# Mutating a minibinder against a Bacillales monooxygenase

The target was a monooxygenase from Bacillales.

Target sequence: MSAITINAILTAKPGKEDLLLKELQAVLEPSRAEAGCVQYVLHESMEKQGVFVFYEIWKDEEALKAHVEADHYKNYREKTADLVAERQVFRLRQI

Starting minibinder: SRLRRRILEAIEEVENEELRDLLREFFRRTEGVIEDQVQMGVDPKSFAEKKLAKFVRENAEEEIEDDEIEEFAEALIRIVREEMEEYQRRMRKQ

A model of the two together, with the target as the first chain:
């Protein structure tokens, strides 16, 4: 089983940048506590206000599935639905 | 979005009124998770068969038949898998 890397790029709606950041920060600890989580890091763009990037590494497919189905993840998605203008996700494998 | 529209249309085809209401609320709470299944390539089967059934059973005032729940879960699985394939195809064309 090879690890799965996720890059999730989120752009806040105008005026929602701080609210979005607060929710993104809140999901870090619960996600890092998952047994299958290898890494879960939040970055902000140094050039574009309100652009944030999650860098995630999951042990395998079952770990990623468990994360997506977790209650803390569902709650985070529900709370940020109206805060995000754009969301782009890349599923990656180390080469 | 096409994903949202297809799921809402499938919910509206459910005959049982209480089940329709529960499915609307379930979808409202989980739409983001379903979007991520599409975009991250996470298969929806266990989510649709377990989380949806659990939600309906915990919130129904009257008993809802397992067959009704299973029928919608199968539709949801089909919709998500089809949208997942379309998403992957679009990403290869960018």
């Amino acid at each position: 089983m090879s690890a799965i890397t996720i890059n999730a790029i989120l752009t806040a709606k105008p005026g929602k940048e701080d609210l979005l950041l607060k929710e993104l920060q809140a999901v870090l600890e619960p996600s890092r506590a998952e047994a299958g989580c290898v890494q879960y890091v939040l970055h902000e763009s140094m050039e574009k206000q309100g652009v944030f990037v999650f860098y995630e590494i999951w042990k395998d497919e079952e770990a990623l599935k468990a994360h997506v189905e977790a209650d803390h993840y569902k709650n985070y998605r529900e709370k940020t639905a109206d805060l995000v203008a754009e969301r782009q996700v890349f599923r990656l494998r180390q080469i | 979005s096409r994903l949202r529209r297809r799921i809402l249309e499938a919910i509206e085809e459910v005959e049982n009124e209480e089940l329709r209401d529960l499915l609307r609320e379930f979808f409202r709470r989980t739409e983001g998770v379903i979007e991520d299944q599409v975009q991250m390539g996470v298969d929806p089967k266990s989510f649709a068969e377990k989380k949806l059934a659990k939600f309906v059973r915990e919130n129904a005032e009257e008993e809802i038949e397992d067959d009704e729940i299973e029928e919608f879960a199968e539709a949801l699985i089909r919709i998500v898998r089809e949208e997942m394939e379309e998403y992957q195809r679009r990403m290869r064309k960018q």

Every structure and binding outcome described here was predicted by computation, not measured.

## 1. M40→T

M40, in the binder's second helix, lay against target I6, L64 and V89, and its backbone hydrogen-bonded to target R91. Replacing it with threonine was predicted to impair binding, and the mutant could not be placed reliably on the target. Short, polar threonine probably could not fill the hydrophobic space that methionine reached.

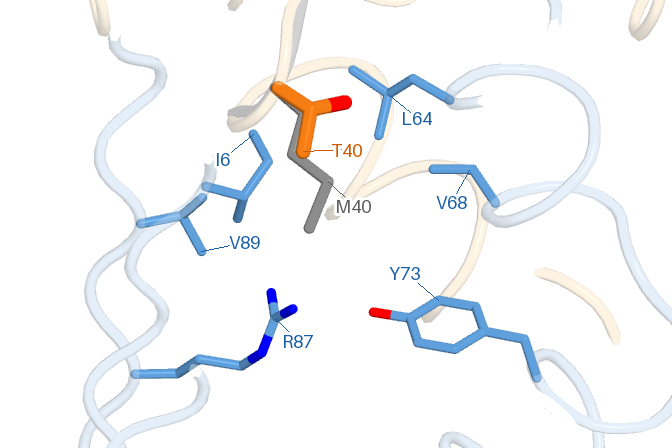
M40→T near target I6, L64 and V89, with the old side chain in gray, the new one in orange and target residues in blue. Throughout, dashed lines are the polar contacts of just the one model drawn; the text goes by what most predictions agree on, which may be fewer bonds.

## 2. R28→K

Binder R28, also in helix 2, formed a salt bridge with target E78. With lysine there, predicted affinity was essentially unchanged. K28 kept the positive charge but made no lasting contact with the target, suggesting that this bridge contributed little. The starting design remained the running best.

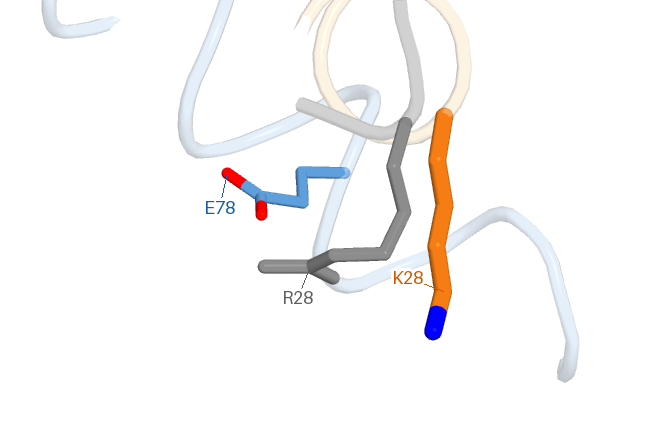
R28→K beside target E78.

## 3. M91→L

Binder M91, in helix 4, only grazed target F90. Leucine was expected neither to help nor to hurt, and was not kept. L91 had no persistent target contact, so this exchange of hydrophobic residues apparently fell outside the working interface.

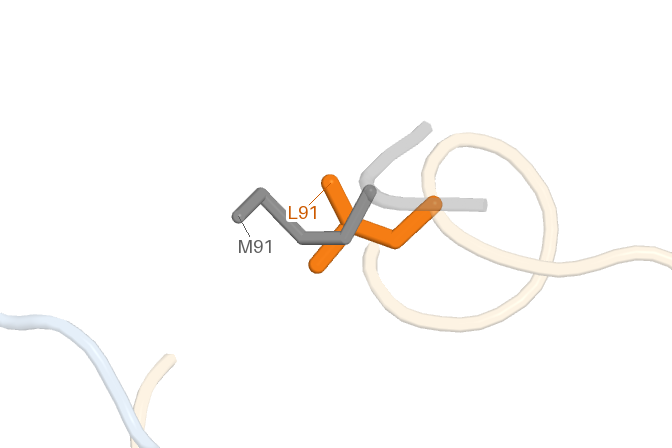
M91→L, with no target residue close enough to be drawn.

## 4. R29→K, D36→H and Q94→H

In binder helix 2, R29 rested against target E78, while D36 leaned on and hydrogen-bonded to target Y73 and formed salt bridges with target R77 and R87. The binder's terminal Q94 had no regular partner.

The modelled interface deteriorated sharply, leaving no trustworthy placement. Losing the negative charge between two arginines was a plausible cause, although the three mutations were not separated.

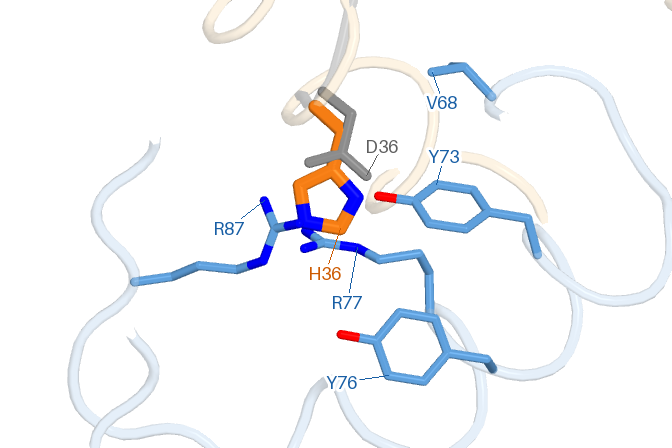
D36→H near target Y73, R77 and R87.

## 5. V33→E, V42→F and F47→L

Binder V33, in helix 2, touched target V68 and K74. V42, in the following loop, touched target L64 and K65, and F47, in helix 3, touched target E69.

Together the mutations were expected to hurt, and the binder's position became uncertain. A charge beside target V68, a bulkier loop residue or the lost ring at binder position 47 could each have contributed.

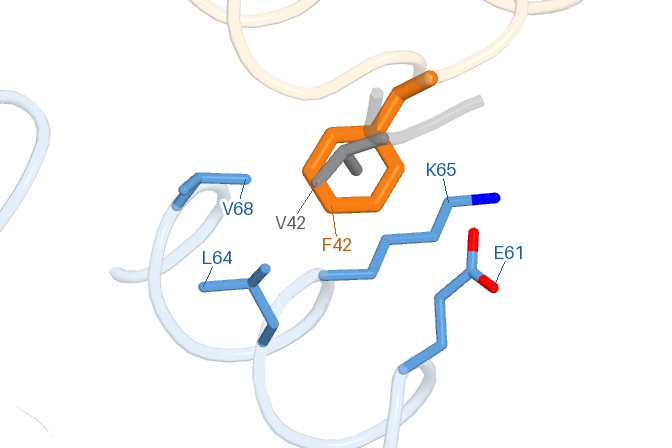
V42→F near target L64, K65 and V68.

## 6. R29→Y

This mutant changed only binder R29, which lay against target E78. Predicted affinity decreased, and no dependable binding arrangement emerged. A flexible, positive side chain may have suited the neighbouring glutamate better than a rigid, neutral ring. The running best was still the starting design.

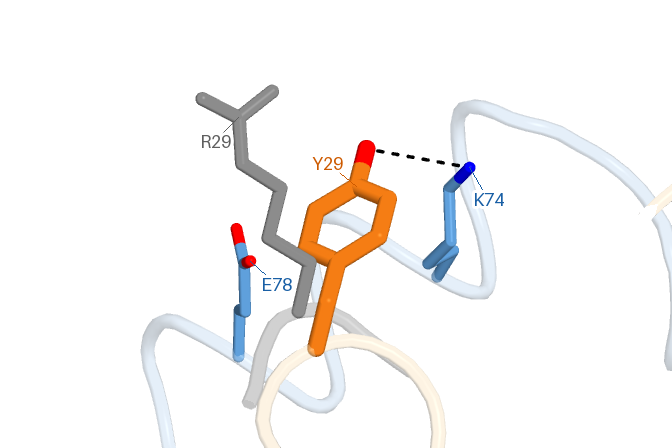
R29→Y near target K74 and E78.

## 7. F47→K

Lysine replaced the binder's helix 3 phenylalanine, whose ring had rested on target E69. The modelled interface came out about as good as before, and the mutation was not kept.

K47 formed a salt bridge with target E69, and the binder shifted. Binder R28, V33 and D36 gained contacts with target D82, R77 and V68, respectively. Meanwhile, binder R29 left target E78, and binder E35 and D36 lost their respective bridges to target R77 and R87. The gains and losses seemed to cancel.

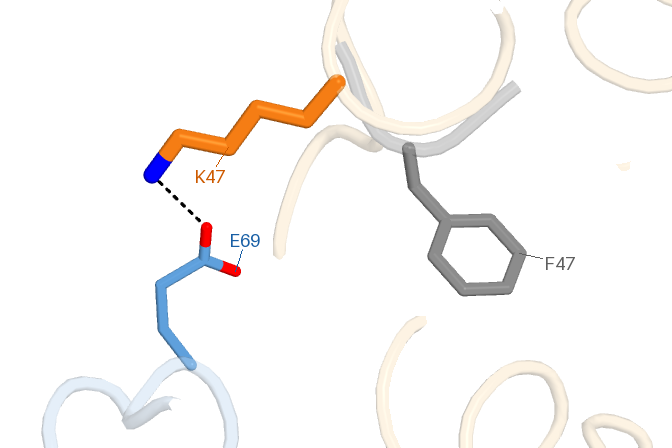
F47→K beside target E69.

## 8. F47→Y

The same binder phenylalanine, next to target E69, was changed to tyrosine. This was predicted to improve binding greatly, and the mutant became the running best.

Y47 lay against target K74 and hydrogen-bonded to target E78, while binder K51 lost its hydrogen bond to the backbone of target E69. Tyrosine probably suited this charged helical surface because its ring could cover the hydrocarbon parts of long side chains while its hydroxyl offered a polar partner.

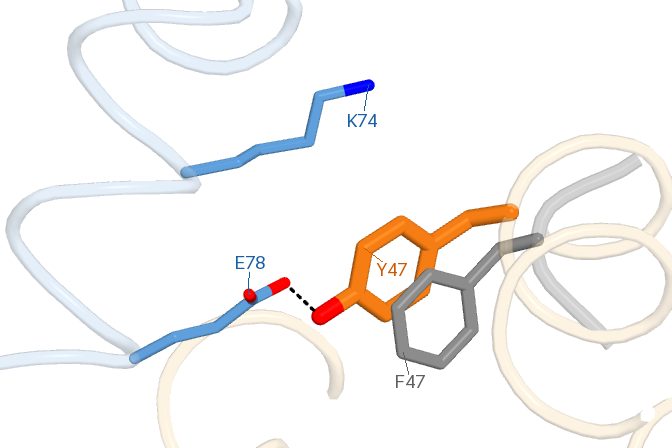
F47→Y with target K74 and E78.

## 9. V42→W

In the new running best, binder loop residue V42 touched target K65 and E69. With tryptophan in its place, the modelled interface deteriorated.

W42 hydrogen-bonded to target E61 and lay against E61, L64, K65 and V68. However, the binder moved, and its M40 gave up target L64 while settling against target R91. The large ring may have made its contacts at the expense of a better fit next door.

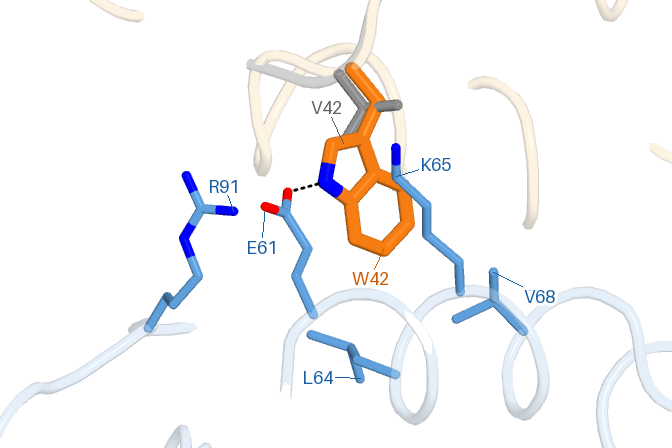
V42→W among target E61, L64, K65 and V68.

## 10. R29→Y, D36→Y and K51→R

Binder R29 now only brushed target R77, E78 and A81. Binder D36 still engaged target Y73, R77 and R87, and binder K51, in helix 3, formed a salt bridge with target E78.

Predicted affinity decreased steeply, and the complex could not be modelled with confidence. Tyrosine could not replace aspartate's charge, but R29→Y had already been unfavorable alone, so the loss could not be pinned on position 36.

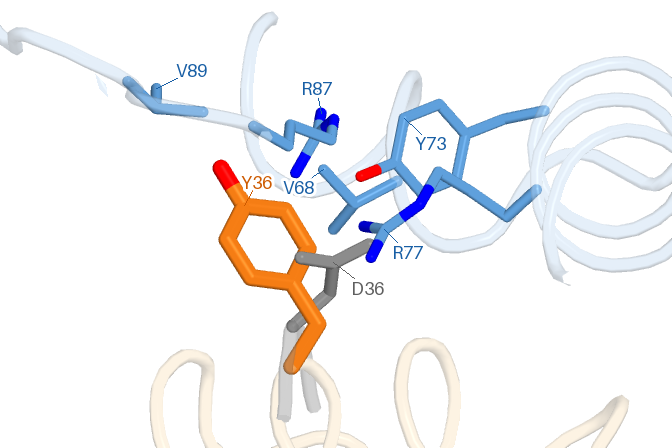
D36→Y near target Y73, R77 and R87.

## 11. D36→I

Here binder D36 alone was changed, removing the partner of target Y73, R77 and R87. Isoleucine was expected to hurt severely, and the binder had no well-defined position on the target.

This mutant isolated the importance of the aspartate. A hydrophobic side chain could neither accept the tyrosine's hydrogen bond nor balance the arginines. Loss of that negative charge could also help explain the histidine and tyrosine mutants.

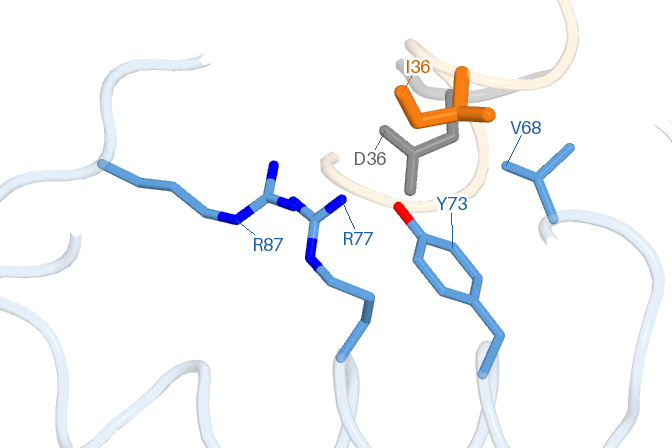
D36→I near target Y73, R77 and R87.

## 12. R28→Y, R29→F and V42→T

Binder R28 made only glancing contact with target A81 and D82, as did binder R29 with target R77, E78 and A81. Binder V42 sat against target K65 and E69. The combination was predicted to impair binding, so the F47→Y design remained the running best.

Y28 found no stable partner, F29 rested on target E78, and T42 touched target L64 and K65. Removing positive charges near acidic target residues may have mattered, but the contacts did not single out a cause.

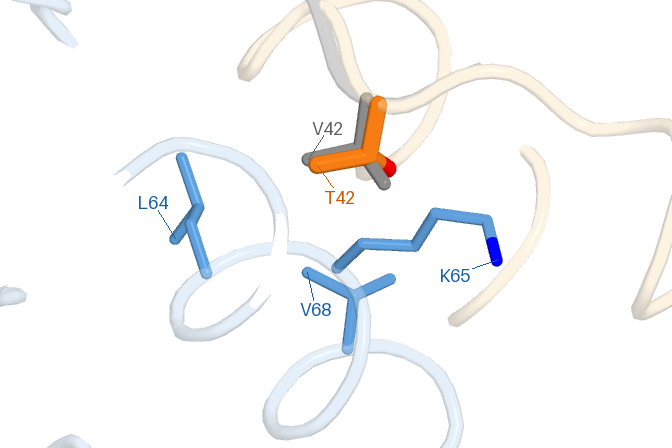
V42→T near target L64, K65 and V68.

## 13. Q37→M

Binder Q37, in helix 2, had no consistent contact with the target. Methionine increased predicted affinity, and this mutant became the running best.

M37 reached target V68. A flexible, nonpolar side chain suited that valine and probably extended the hydrophobic contact made by binder M40, one helical turn away.

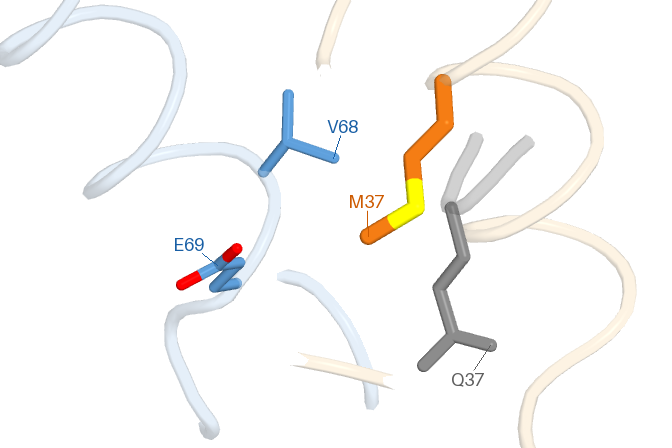
Q37→M near target V68 and E69.

## 14. D21→E, S46→D and E65→P

Binder S46, in helix 3, hydrogen-bonded to target K65 and E69. Binder D21, in helix 2, and binder E65, in a loop, did not engage the target. The modelled interface improved, and all three mutations joined the running best.

D46 lay against target K65 and formed a salt bridge with it, despite sitting near the like charge of target E69. E21 and P65 made no sustained target contacts. The bridge was the most visible explanation, but effects on the binder's own fold, such as proline stiffening the loop, could not be excluded.

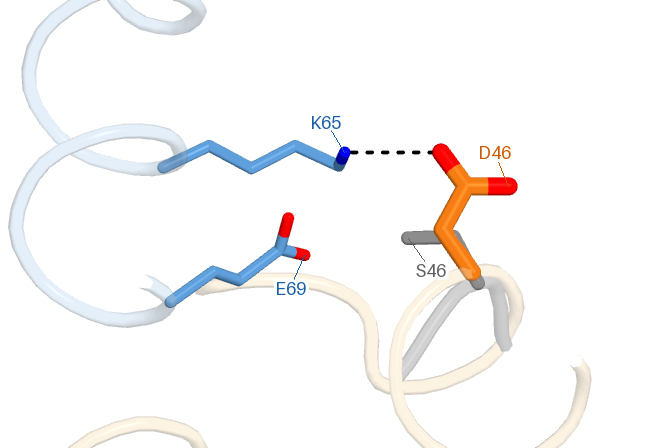
S46→D beside target K65 and E69.

## 15. D36→N, M37→A and M40→F

These mutations all lay in binder helix 2. D36 held target Y73, R77 and R87, M37 touched target V68, and M40 contacted target I6, L64, V89 and R91.

The combination was predicted to impair binding greatly and gave no credible arrangement of the complex. Asparagine kept aspartate's shape without its charge, alanine shortened the reach toward the valine, and phenylalanine added rigid bulk. Any of these could have contributed.

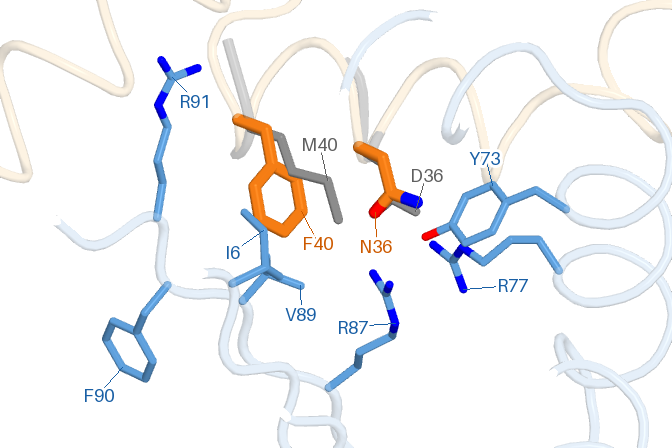
M40→F and D36→N near target I6, Y73, R77, R87 and V89.

## 16. M40→F

Phenylalanine was then tried alone at binder M40, which nestled against target I6, L64 and V89 and made a backbone hydrogen bond to target R91. Predicted affinity decreased, though less than in the preceding mutant.

F40 touched target L64, V68 and R91 but lacked the I6 and V89 contacts and the hydrogen bond. Binder V42 also left target L64, and binder D46 no longer lay snugly against target K65. Together with the threonine result, this suggested that the site needed methionine's length and flexibility as well as hydrophobicity.

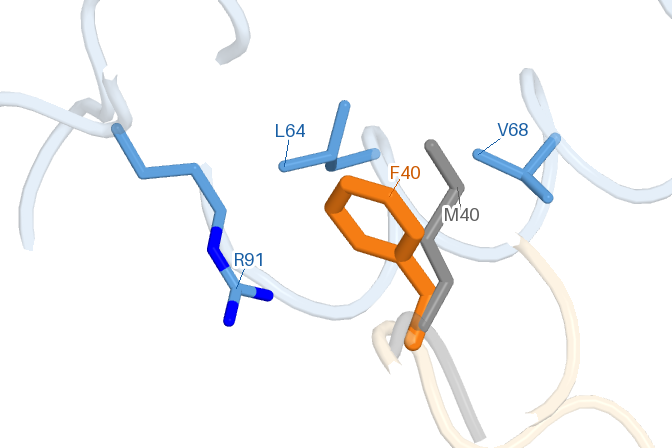
M40→F with target L64, V68 and R91.

## 17. G32→W, M40→Q and Y47→F

Binder G32, in helix 2, made a backbone hydrogen bond to target R77. Binder M40 occupied its site by target I6, L64 and V89, and binder Y47 now rested on target E69.

The modelled interface deteriorated badly, and the binder's placement was unreliable. Tryptophan may have crowded a close backbone approach, glutamine put a polar amide in a hydrophobic site, and phenylalanine reversed an earlier favorable mutation. Their shares of the loss were unresolved.

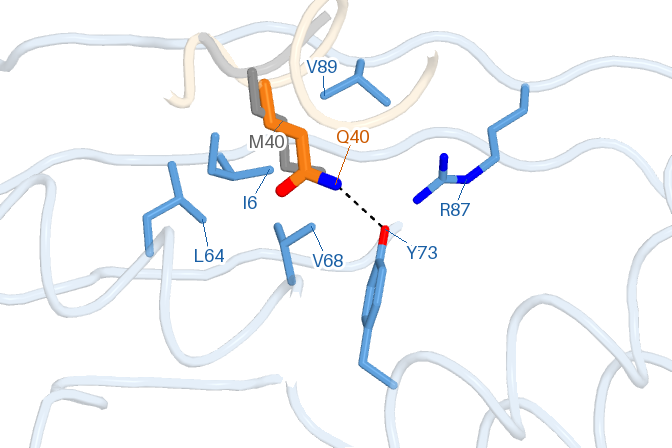
M40→Q near target I6, L64 and V89.

## 18. I7→V

Binder I7, in helix 1, made no regular contact with the target. Shortening it to valine left predicted affinity about level, and the running best stood. V7 likewise had no target partner, consistent with a conservative change away from the interface.

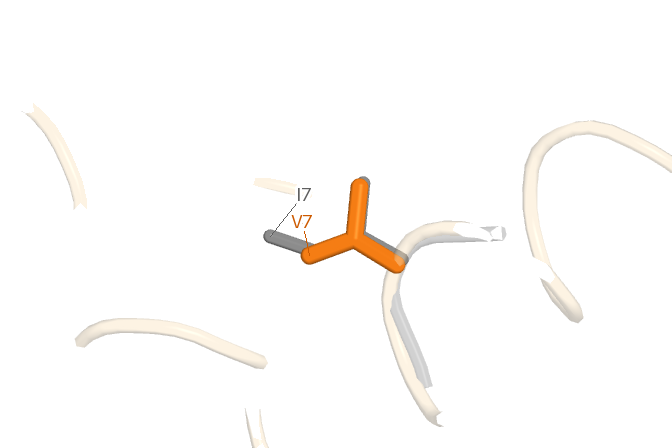
I7→V, with no target residue near enough to be shown.

## The final design and what the target favors

The best design overall was mutant 14, carrying D21→E, Q37→M, S46→D, F47→Y and E65→P. Its interface was modelled with confidence, and it was predicted to bind far better than the starting design.

Final sequence: SRLRRRILEAIEEVENEELRELLREFFRRTEGVIEDMVQMGVDPKDYAEKKLAKFVRENAEEEIPDDEIEEFAEALIRIVREEMEEYQRRMRKQ

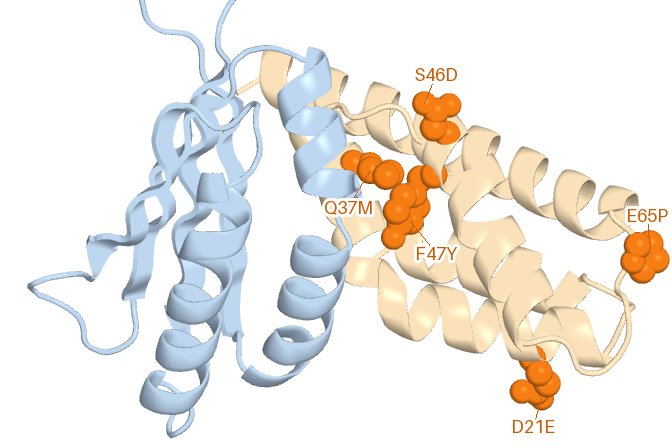
The final complex, with the target in pale blue, the binder in pale orange and side chains that differ from the start as orange spheres.

The predictions favored an interface carried by binder helix 2, with a charged anchor next to a hydrophobic one. Aspartate at binder position 36 met target Y73, R77 and R87, with binder E35 also pairing with R77. Methionine at 40 reached target I6 and V89 on the strands and L64 on a helix. Methionine at 37 covered target V68, alongside the binder's valines at 33 and 42.

In binder helix 3, the predictions favored tyrosine at 47. Its partner in the final model was target E69, so the earlier hydrogen bond to target E78 may not fully explain its advantage. Aspartate at 46 complemented target K65, although its benefit was never isolated. Arginine at binder position 29 was preferred to tyrosine beside target E78, whereas conservative mutations at 7, 28 and 91 mattered little.

The predictions argued against removing the negative charge at binder position 36, putting a short polar residue or a rigid ring at 40, and placing a bulky aromatic at 42, where added contacts did not bring higher predicted affinity.